# Editing a minibinder for ribosomal protein uL5

Our target is large ribosomal subunit protein uL5.

Target sequence: MFGLKQFYQSEVRTKLAQELDIKNPMLLPKLEKIVISVGAGAHAKDMKIMQNIAQTISLIAGQKAVITKAKKSVAGFKIREGMAVGAKVTLRNKRMYNFLEKLIVISLPRVKDFRGISRNGFDGCGNYTFGINEQLIFPEVVYDDIMVSHGMNITMVTSTDNDKEAFKLLELLGLPFAKVR

Starting binder: SDAEEIRFMYKVLALVFRRMIQEDPGSDANLYVDRFGDWMHRKYPGQRALIEEIVRRLRRVVREARAQ

This is the structural model for those sequences.
């Protein structure tokens, strides 16, 4: 059975070439990596919560996450340089496509009144970020194992620096973008 | 056109739902198919008949994948 990676090779590349009028196949946009990150500065002094957050995104990603450290002090949270403030994981290749499949057909449909992801998440350089409000939309997350409810940012890094090309790539890969009004 | 977008989306969804059932036969895939249908109706309000056909086809994909 083919996965989304094989679907990109067999169907999406051809469609991209036609729609973007790209003749050189080396110039076709591709998805390079997905970065899942959680900012949890409010819990910086509670390493047990921080480890739980990292474990949670490791389960979601199917790959061990790393704890992120503060680069400088942040007033109001009493955070000092070097303190744990979040977690992230970077997915590539097969694990990246497996996560994308789960996101599209399981996790995003679990969002209450989901109307599509925003088209405004592109950074001008062909990268796209959107936010998830709570980790429970992922099937790997067991309610009894949650210490705190938290969201995450999901960043799609593409091989193109053109937001329009990146959008078409992600749309053809199945991401449910909202309709332009 | 909206119809071309929907038909291409079906290709992606059919493949991914089939894989989801193969990896987790006990998953509640029909719930997710129905929620995708709801989202499609909101995004493409003029395509009711096509979306209903696509949802029926996705339910068939799930049913057939479970029987394997």
């Amino acid at each position: 059975m083919f996965g989304l990676k094989q679907f990109y090779q067999s169907e999406v590349r051809t469609k991209l070439a036609q729609e973007l009028d790209i003749k050189n196949p080396m110039l076709l946009p591709k998805l390079e990596k997905i970065v899942i990150s959680v900012g949890a500065g409010a819990h910086a002094k509670d390493m047990k919560i921080m480890q739980n957050i990292a474990q949670t995104i490791s389960l979601i990603a199917g790959q061990k996450a790393v704890i992120t450290k503060a680069k400088k002090s942040v007033a109001g949270f009493k955070i000092r340089e070097g303190m744990a403030v979040g977690a992230k994981v970077t997915l590539r290749n097969k694990r990246m496509y497996n996560f994308l499949e789960k996101l599209i057909v399981i996790s995003l449909p679990r969002v209450k009144d989901f109307r599509g992801i925003s088209r405004n998440g592109f950074d001008g350089c062909g990268n796209y970020t959107f936010g998830i409000n709570e980790q429970l939309i992922f099937p790997e997350v067991v309610y009894d194992d949650i210490m705190v409810s938290h969201g995450m940012n999901i960043t799609m890094v593409t091989s193109t620096d053109n937001d329009k090309e990146a959008f078409k790539l992600l749309e053809l890969l199945g991401l449910p973008f909202a309709k332009v009004r | 056109s909206d119809a071309e977008e929907i038909r291409f989306m079906y290709k992606v969804l059919a493949l991914v739902f089939r894989r989801m059932i193969q990896e987790d036969p006990g998953s509640d895939a029909n719930l997710y198919v129905d929620r995708f249908g709801d989202w499609m109706h909101r995004k493409y309000p003029g395509q009711r008949a096509l979306i209903e056909e696509i949802v029926r086809r996705l339910r068939r994909v799930v049913r057939e994948a479970r029987a394997q």

Every structure here comes from a model, and every effect on binding is predicted from those structures rather than measured.

## Step 1: V16→H and R19→N

We begin on the binder's first helix. V16 rests against target E101 and V105, while R19 forms a salt bridge with that same E101 and a hydrogen bond with target N98. The binder bearing V16→H and R19→N is predicted to underperform the start, which remains our template, the best design so far. The model cannot place it reliably; losing a nonpolar contact and a charge pair is a plausible cause.

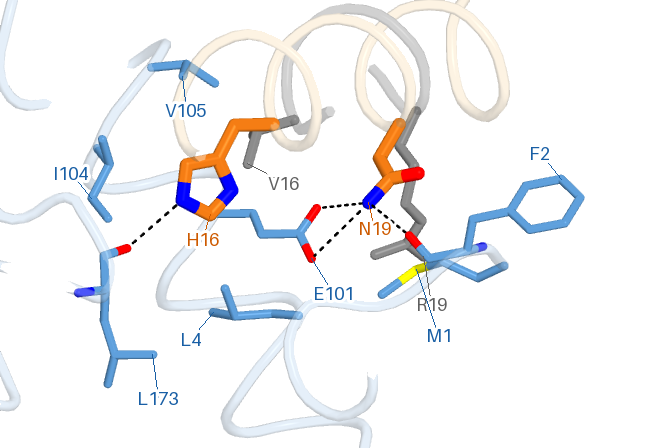
Binder edits V16→H and R19→N near target E101, I104 and V105, with old side chains gray, new ones orange and target residues blue. The close-ups each come from a single predicted structure, whose polar contacts are dashed; the description keeps to bonds found in a majority of the models.

## Step 2: F8→M, L13→M and R42→W

Binder F8 lies against target F7, E11, V12, K15 and L172. Binder L13 grazes target I104 and V105, and R42, on our second helix, hydrogen-bonds to the target's F114 backbone. This variant behaves as a compromised binder in the prediction. No dependable structure emerges, and we cannot divide the blame among three edits.

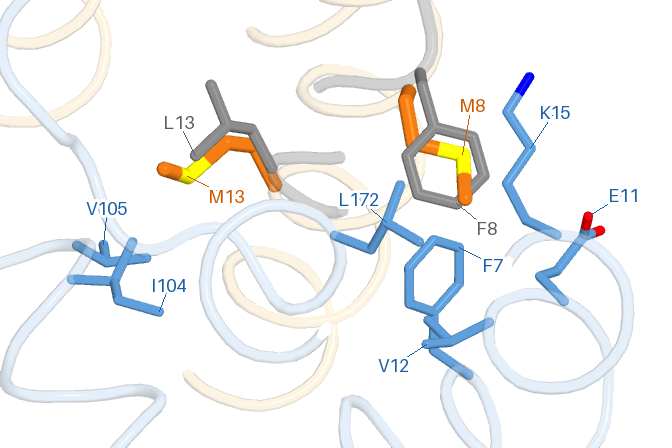
Binder edits F8→M and L13→M, with target F7, K15, I104 and V105.

## Step 3: F8→S

Now we change binder F8 alone, putting serine in place of the ring beside target F7 and L172. Predicted binding after this edit: sharply reduced. The binder's position becomes uncertain, but a small polar side chain presumably leaves that patch uncovered.

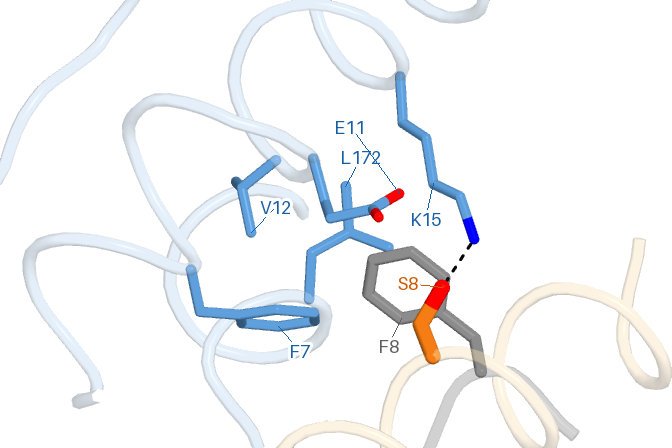
Binder edit F8→S, with target F7, K15 and L172.

## Step 4: V12→S

One helical turn along, binder V12 also leans on target F7. The V12→S variant's predicted affinity sinks below the template's. We have no trustworthy contacts to inspect, though a hydroxyl is probably a poor substitute for valine's methyl groups against an aromatic ring.

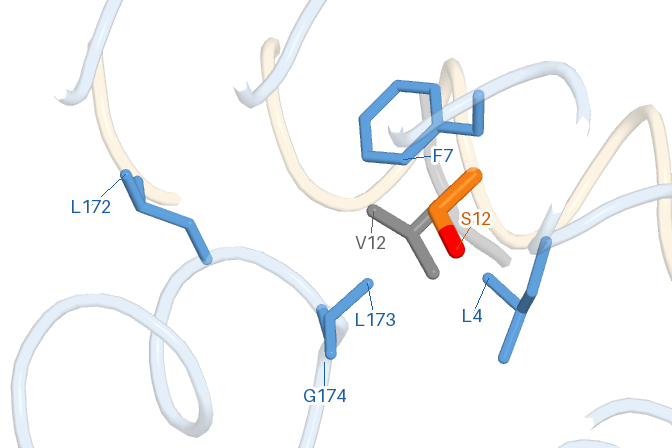
Binder edit V12→S, with target L4, F7 and G174.

## Step 5: F8→L

Back at binder position 8, leucine replaces the ring touching target F7 and L172. The binder bearing F8→L is predicted to underperform the template, and its placement is unresolved. Leucine costs less than serine, which suggests that nonpolar bulk helps but a flat ring fits better.

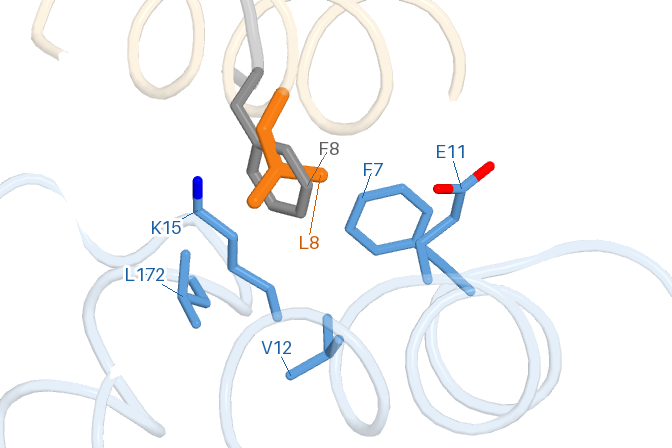
Binder edit F8→L, with target F7, E11 and L172.

## Step 6: D2→V, K11→R and K43→H

Binder D2 and K11 form salt bridges with target K179 and E11, respectively, and binder K43 hydrogen-bonds to the target's F177 backbone. The variant is modelled as a weaker binder, with no settled arrangement on the target. Two charged side chains are gone, and their polar contacts may be missed.

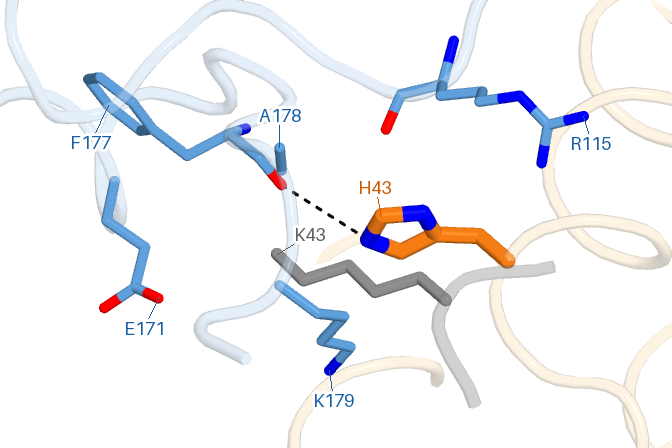
Binder edit K43→H, with target E171, F177 and K179.

## Step 7: F8→R and R35→G

Binder F8 covers the patch around target K15, and binder R35 hydrogen-bonds to the target's P109 backbone. Computed binding after both edits: greatly reduced. Lacking a reliable complex, we can only reason from chemistry: arginine brings positive charge near a lysine, and glycine tends to loosen a helix.

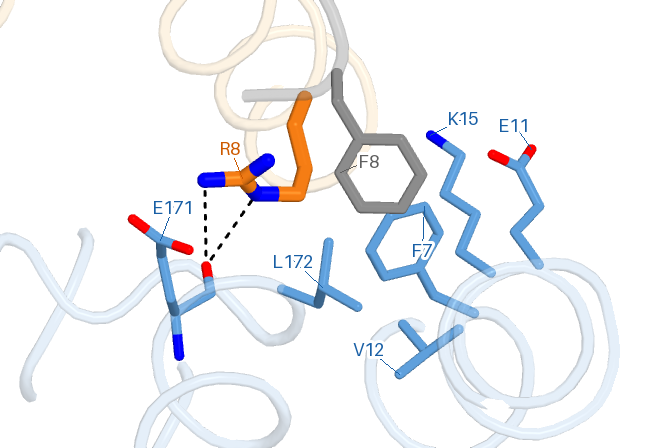
Binder edit F8→R, with target E11, K15 and L172.

## Step 8: L15→I and F17→S

Binder L15 sits against target F2, G3 and F7, and binder F17 against target V105. This variant's affinity is expected to fall below the template's. The model offers no firm geometry, but serine gives up nonpolar surface, and isoleucine's branching may fit less well.

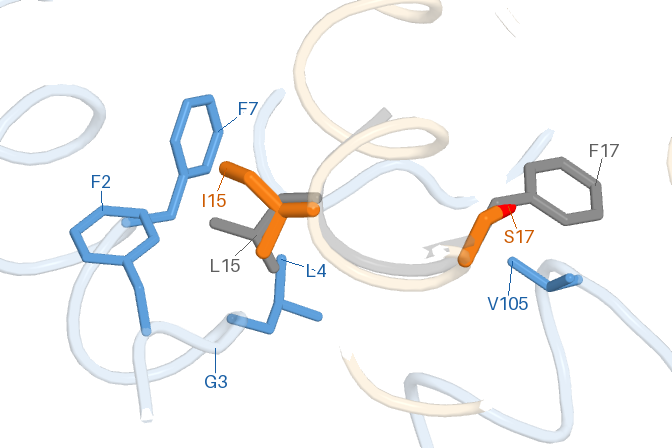
Binder edits L15→I and F17→S, with target F2, F7 and V105.

## Step 9: R42→D

Binder R42 reaches the target's F114 backbone, close to the positive charge of target R115. The binder bearing R42→D is predicted to outperform the template by a wide margin, and becomes our new template.

The aspartate forms salt bridges with target R115 and K179, while binder D2 gives up its own bridge to K179. The likely lesson is that reversing one charge turns repulsion into attraction at these basic target loops.

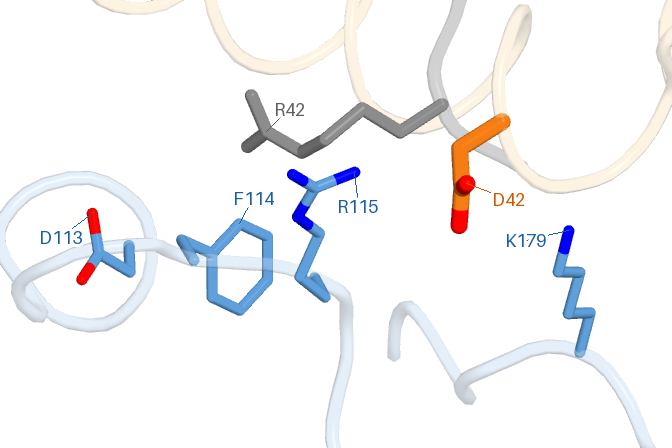
Binder edit R42→D, with target F114, R115 and K179.

## Step 10: L13→E

Binder L13 only brushes target I104 and V105. Variant L13→E behaves as a severely compromised binder in the prediction, and finds no convincing placement. Such light contacts hardly explain that. Perhaps a charge is costly in these nonpolar surroundings, or the leucine supports the binder's own fold.

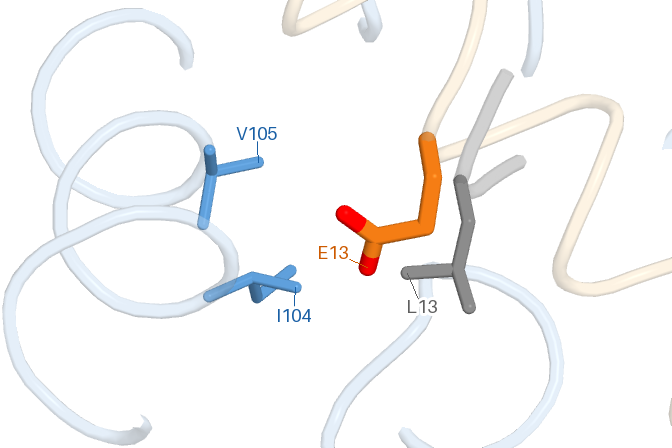
Binder edit L13→E, with target I104 and V105.

## Step 11: K11→V, Q22→Y and F36→Q

Binder K11 pairs with target E11, binder Q22 skims target M1, and binder F36 nestles among target I104, V105, P109 and P176. Predicted binding after these edits: much reduced.

The new tyrosine rests on target M1, but valine cannot keep the salt bridge. Glutamine hydrogen-bonds to the target's I104 backbone while losing the ring's packing. Those losses probably outweigh the gains.

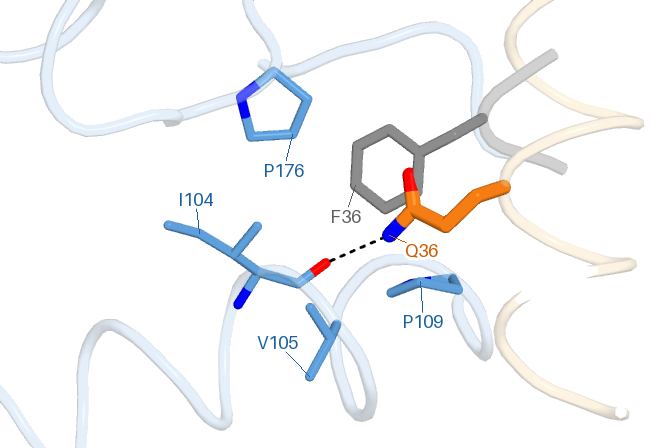
Binder edit F36→Q, with target I104, V105, P109 and P176.

## Step 12: M9→F and F36→Y

Binder M9 touches target G174, and binder F36 occupies the site we just saw. This variant's predicted affinity rises above the template's, so we carry both edits forward.

Binder F9 now reaches target P176 as well. Binder Y36 hydrogen-bonds to the target's I104 backbone and packs against target I104, P109, F114 and P176. Combining a well-fitting ring with a hydrogen bond may help, although either edit could supply the gain.

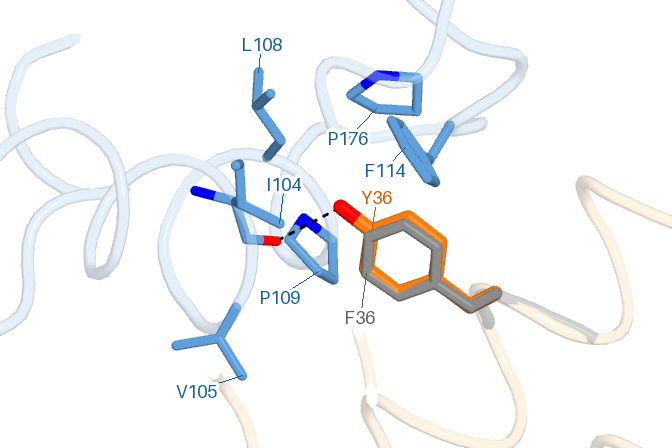
Binder edit F36→Y, with target I104, P109, F114 and P176.

## Step 13: K11→R, Y32→F and Y36→W

Binder K11 pairs with target E11, while our Y32 and Y36 hydrogen-bond to target R110 and the I104 backbone, respectively. The binder bearing these edits is predicted to underperform the template.

Arginine keeps the salt bridge and tryptophan the backbone bond, but phenylalanine cannot bond to target R110. Binder F9 also loses target P176, and binder W39 its bond to the target's F177 backbone. The missing hydroxyl may matter, or the larger ring may displace its neighbors.

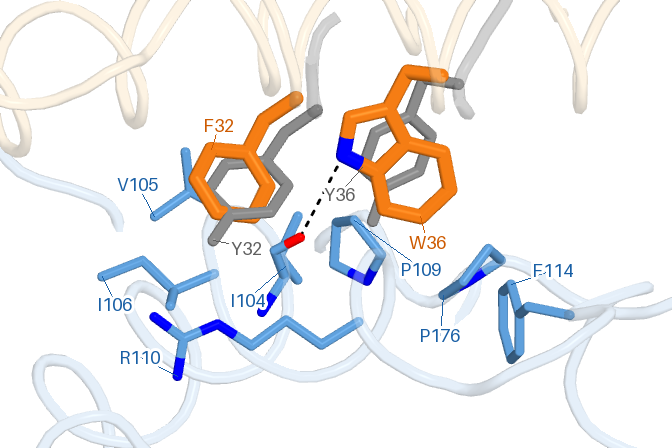
Binder edits Y32→F and Y36→W, with target I104, P109 and R110.

## Step 14: K43→R

In this template, binder K43 pairs with target E171 and bonds to the target's F177 backbone. Variant K43→R is modelled as equivalent to the template, so lysine stays. Arginine keeps the salt bridge, lacks the backbone bond and lies near positive target R119. Preserving the charge may be enough here.

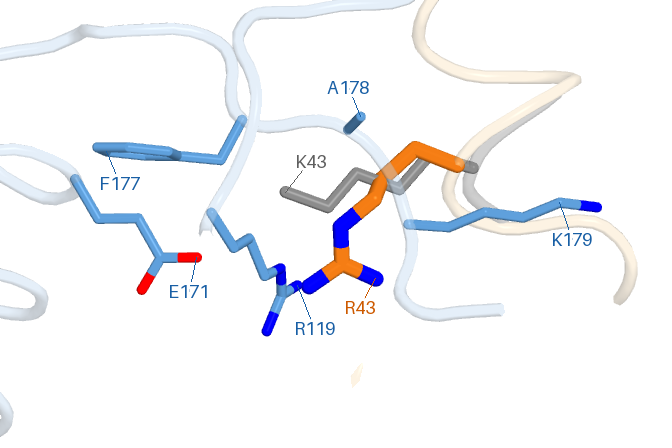
Binder edit K43→R, with target R119, E171 and F177.

## Step 15: F8→L and D42→E

Binder F8 still covers the patch around target F7, and binder D42 now pairs with target K179 alone. Expected binding after these edits: reduced. Leucine makes only glancing contact with target K15 and L172, and glutamate switches to target R115. Given step 5, losing the ring could explain the drop by itself.

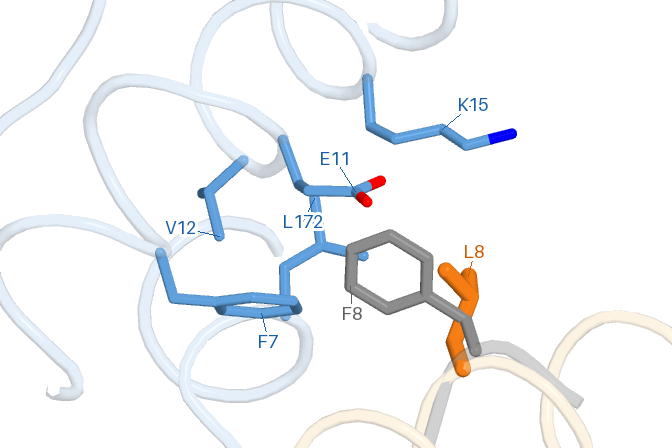
Binder edit F8→L, with target F7, K15 and L172.

## Step 16: Q22→D, Y36→I and K43→I

Binder Q22 touches target M1, while our Y36 and K43 bond to the target backbone at I104 and F177. This variant's computed affinity falls below the template's. Aspartate holds no lasting contact. The isoleucines retain some packing, but both backbone bonds and the bridge to target E171 disappear, which likely contributes.

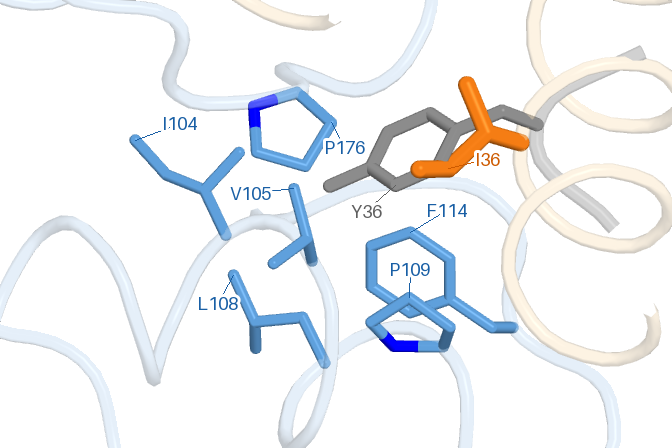
Binder edit Y36→I, with target I104, V105 and P109.

## Step 17: F8→H, V16→L and M20→L

Binder F8 lies by target F7 and L172, binder V16 by target E101 and V105, and binder M20 by target V105 and I106. The binder bearing all three edits is predicted to outperform the template, and replaces it.

Histidine keeps a flat ring on the patch and adds a hydrogen bond to the target's L172 backbone. Binder L16 extends to target I104, and binder L20 keeps methionine's partners. The added bond and fuller packing may both help; we cannot separate them.

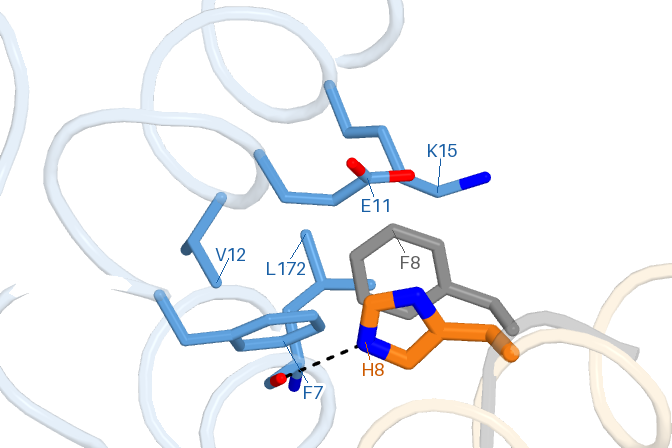
Binder edit F8→H, with target F7, K15 and L172.

## Step 18: V12→S, R19→S and W39→S

Binder V12 touches target F7 and G174, binder R19 pairs with target E101, and binder W39 spans target F114, R115 and P176. This variant behaves as a much weaker binder in the prediction, so the template stands. No credible complex emerges; serines are presumably too small and polar to replace that packing, and cannot supply the salt bridge.

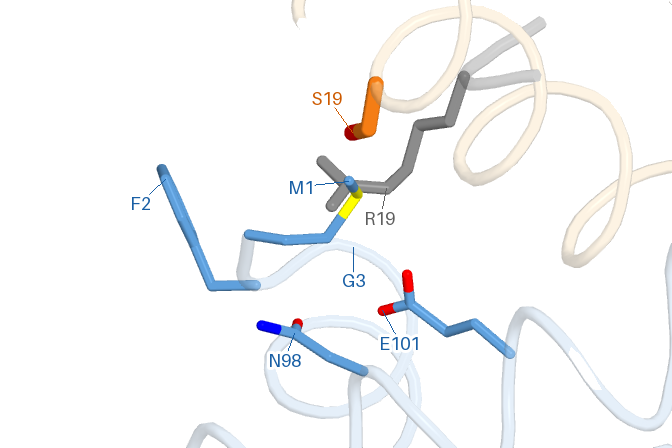
Binder edit R19→S, with target M1, G3 and E101.

## What the predictions favor

Our best design comes from step 17. It carries F8→H, M9→F, V16→L, M20→L, F36→Y and R42→D, and is predicted to bind far better than the start.

Final binder: SDAEEIRHFYKVLALLFRRLIQEDPGSDANLYVDRYGDWMHDKYPGQRALIEEIVRRLRRVVREARAQ

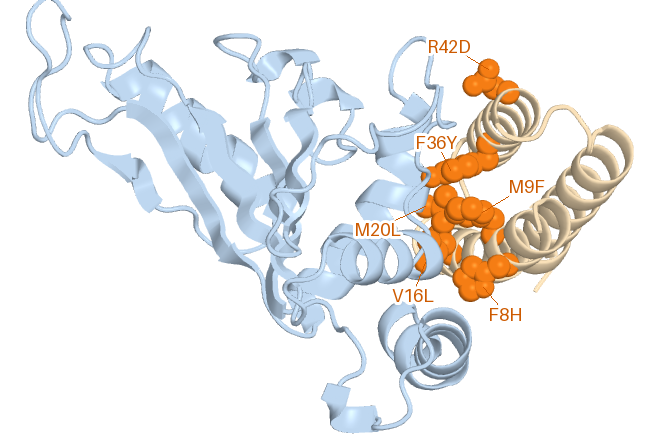
The final complex, with the target pale blue, the binder pale orange and side chains that differ from the start as orange spheres.

So what does this target want? On the binder's first helix, the predictions favor a flat ring at position 8 and nonpolar side chains at 12 and 15, all against target F7. The best design also sets F9 by target G174, leucines at 16 and 20 over target V105, and positive charges at 11 and 19 opposite target E11 and E101.

On the second helix, the clearest preference is aspartate at 42, near target R115 and K179. Evidence from combined edits also favors tyrosines at 32 and 36 and tryptophan at 39, each offering both packing and a hydrogen bond. Either lysine or arginine serves at 43.

The predictions argue against removing the ring at binder position 8, putting serine at 12 or glutamate at 13, and leaving arginine at 42 beside the target's own positive charges.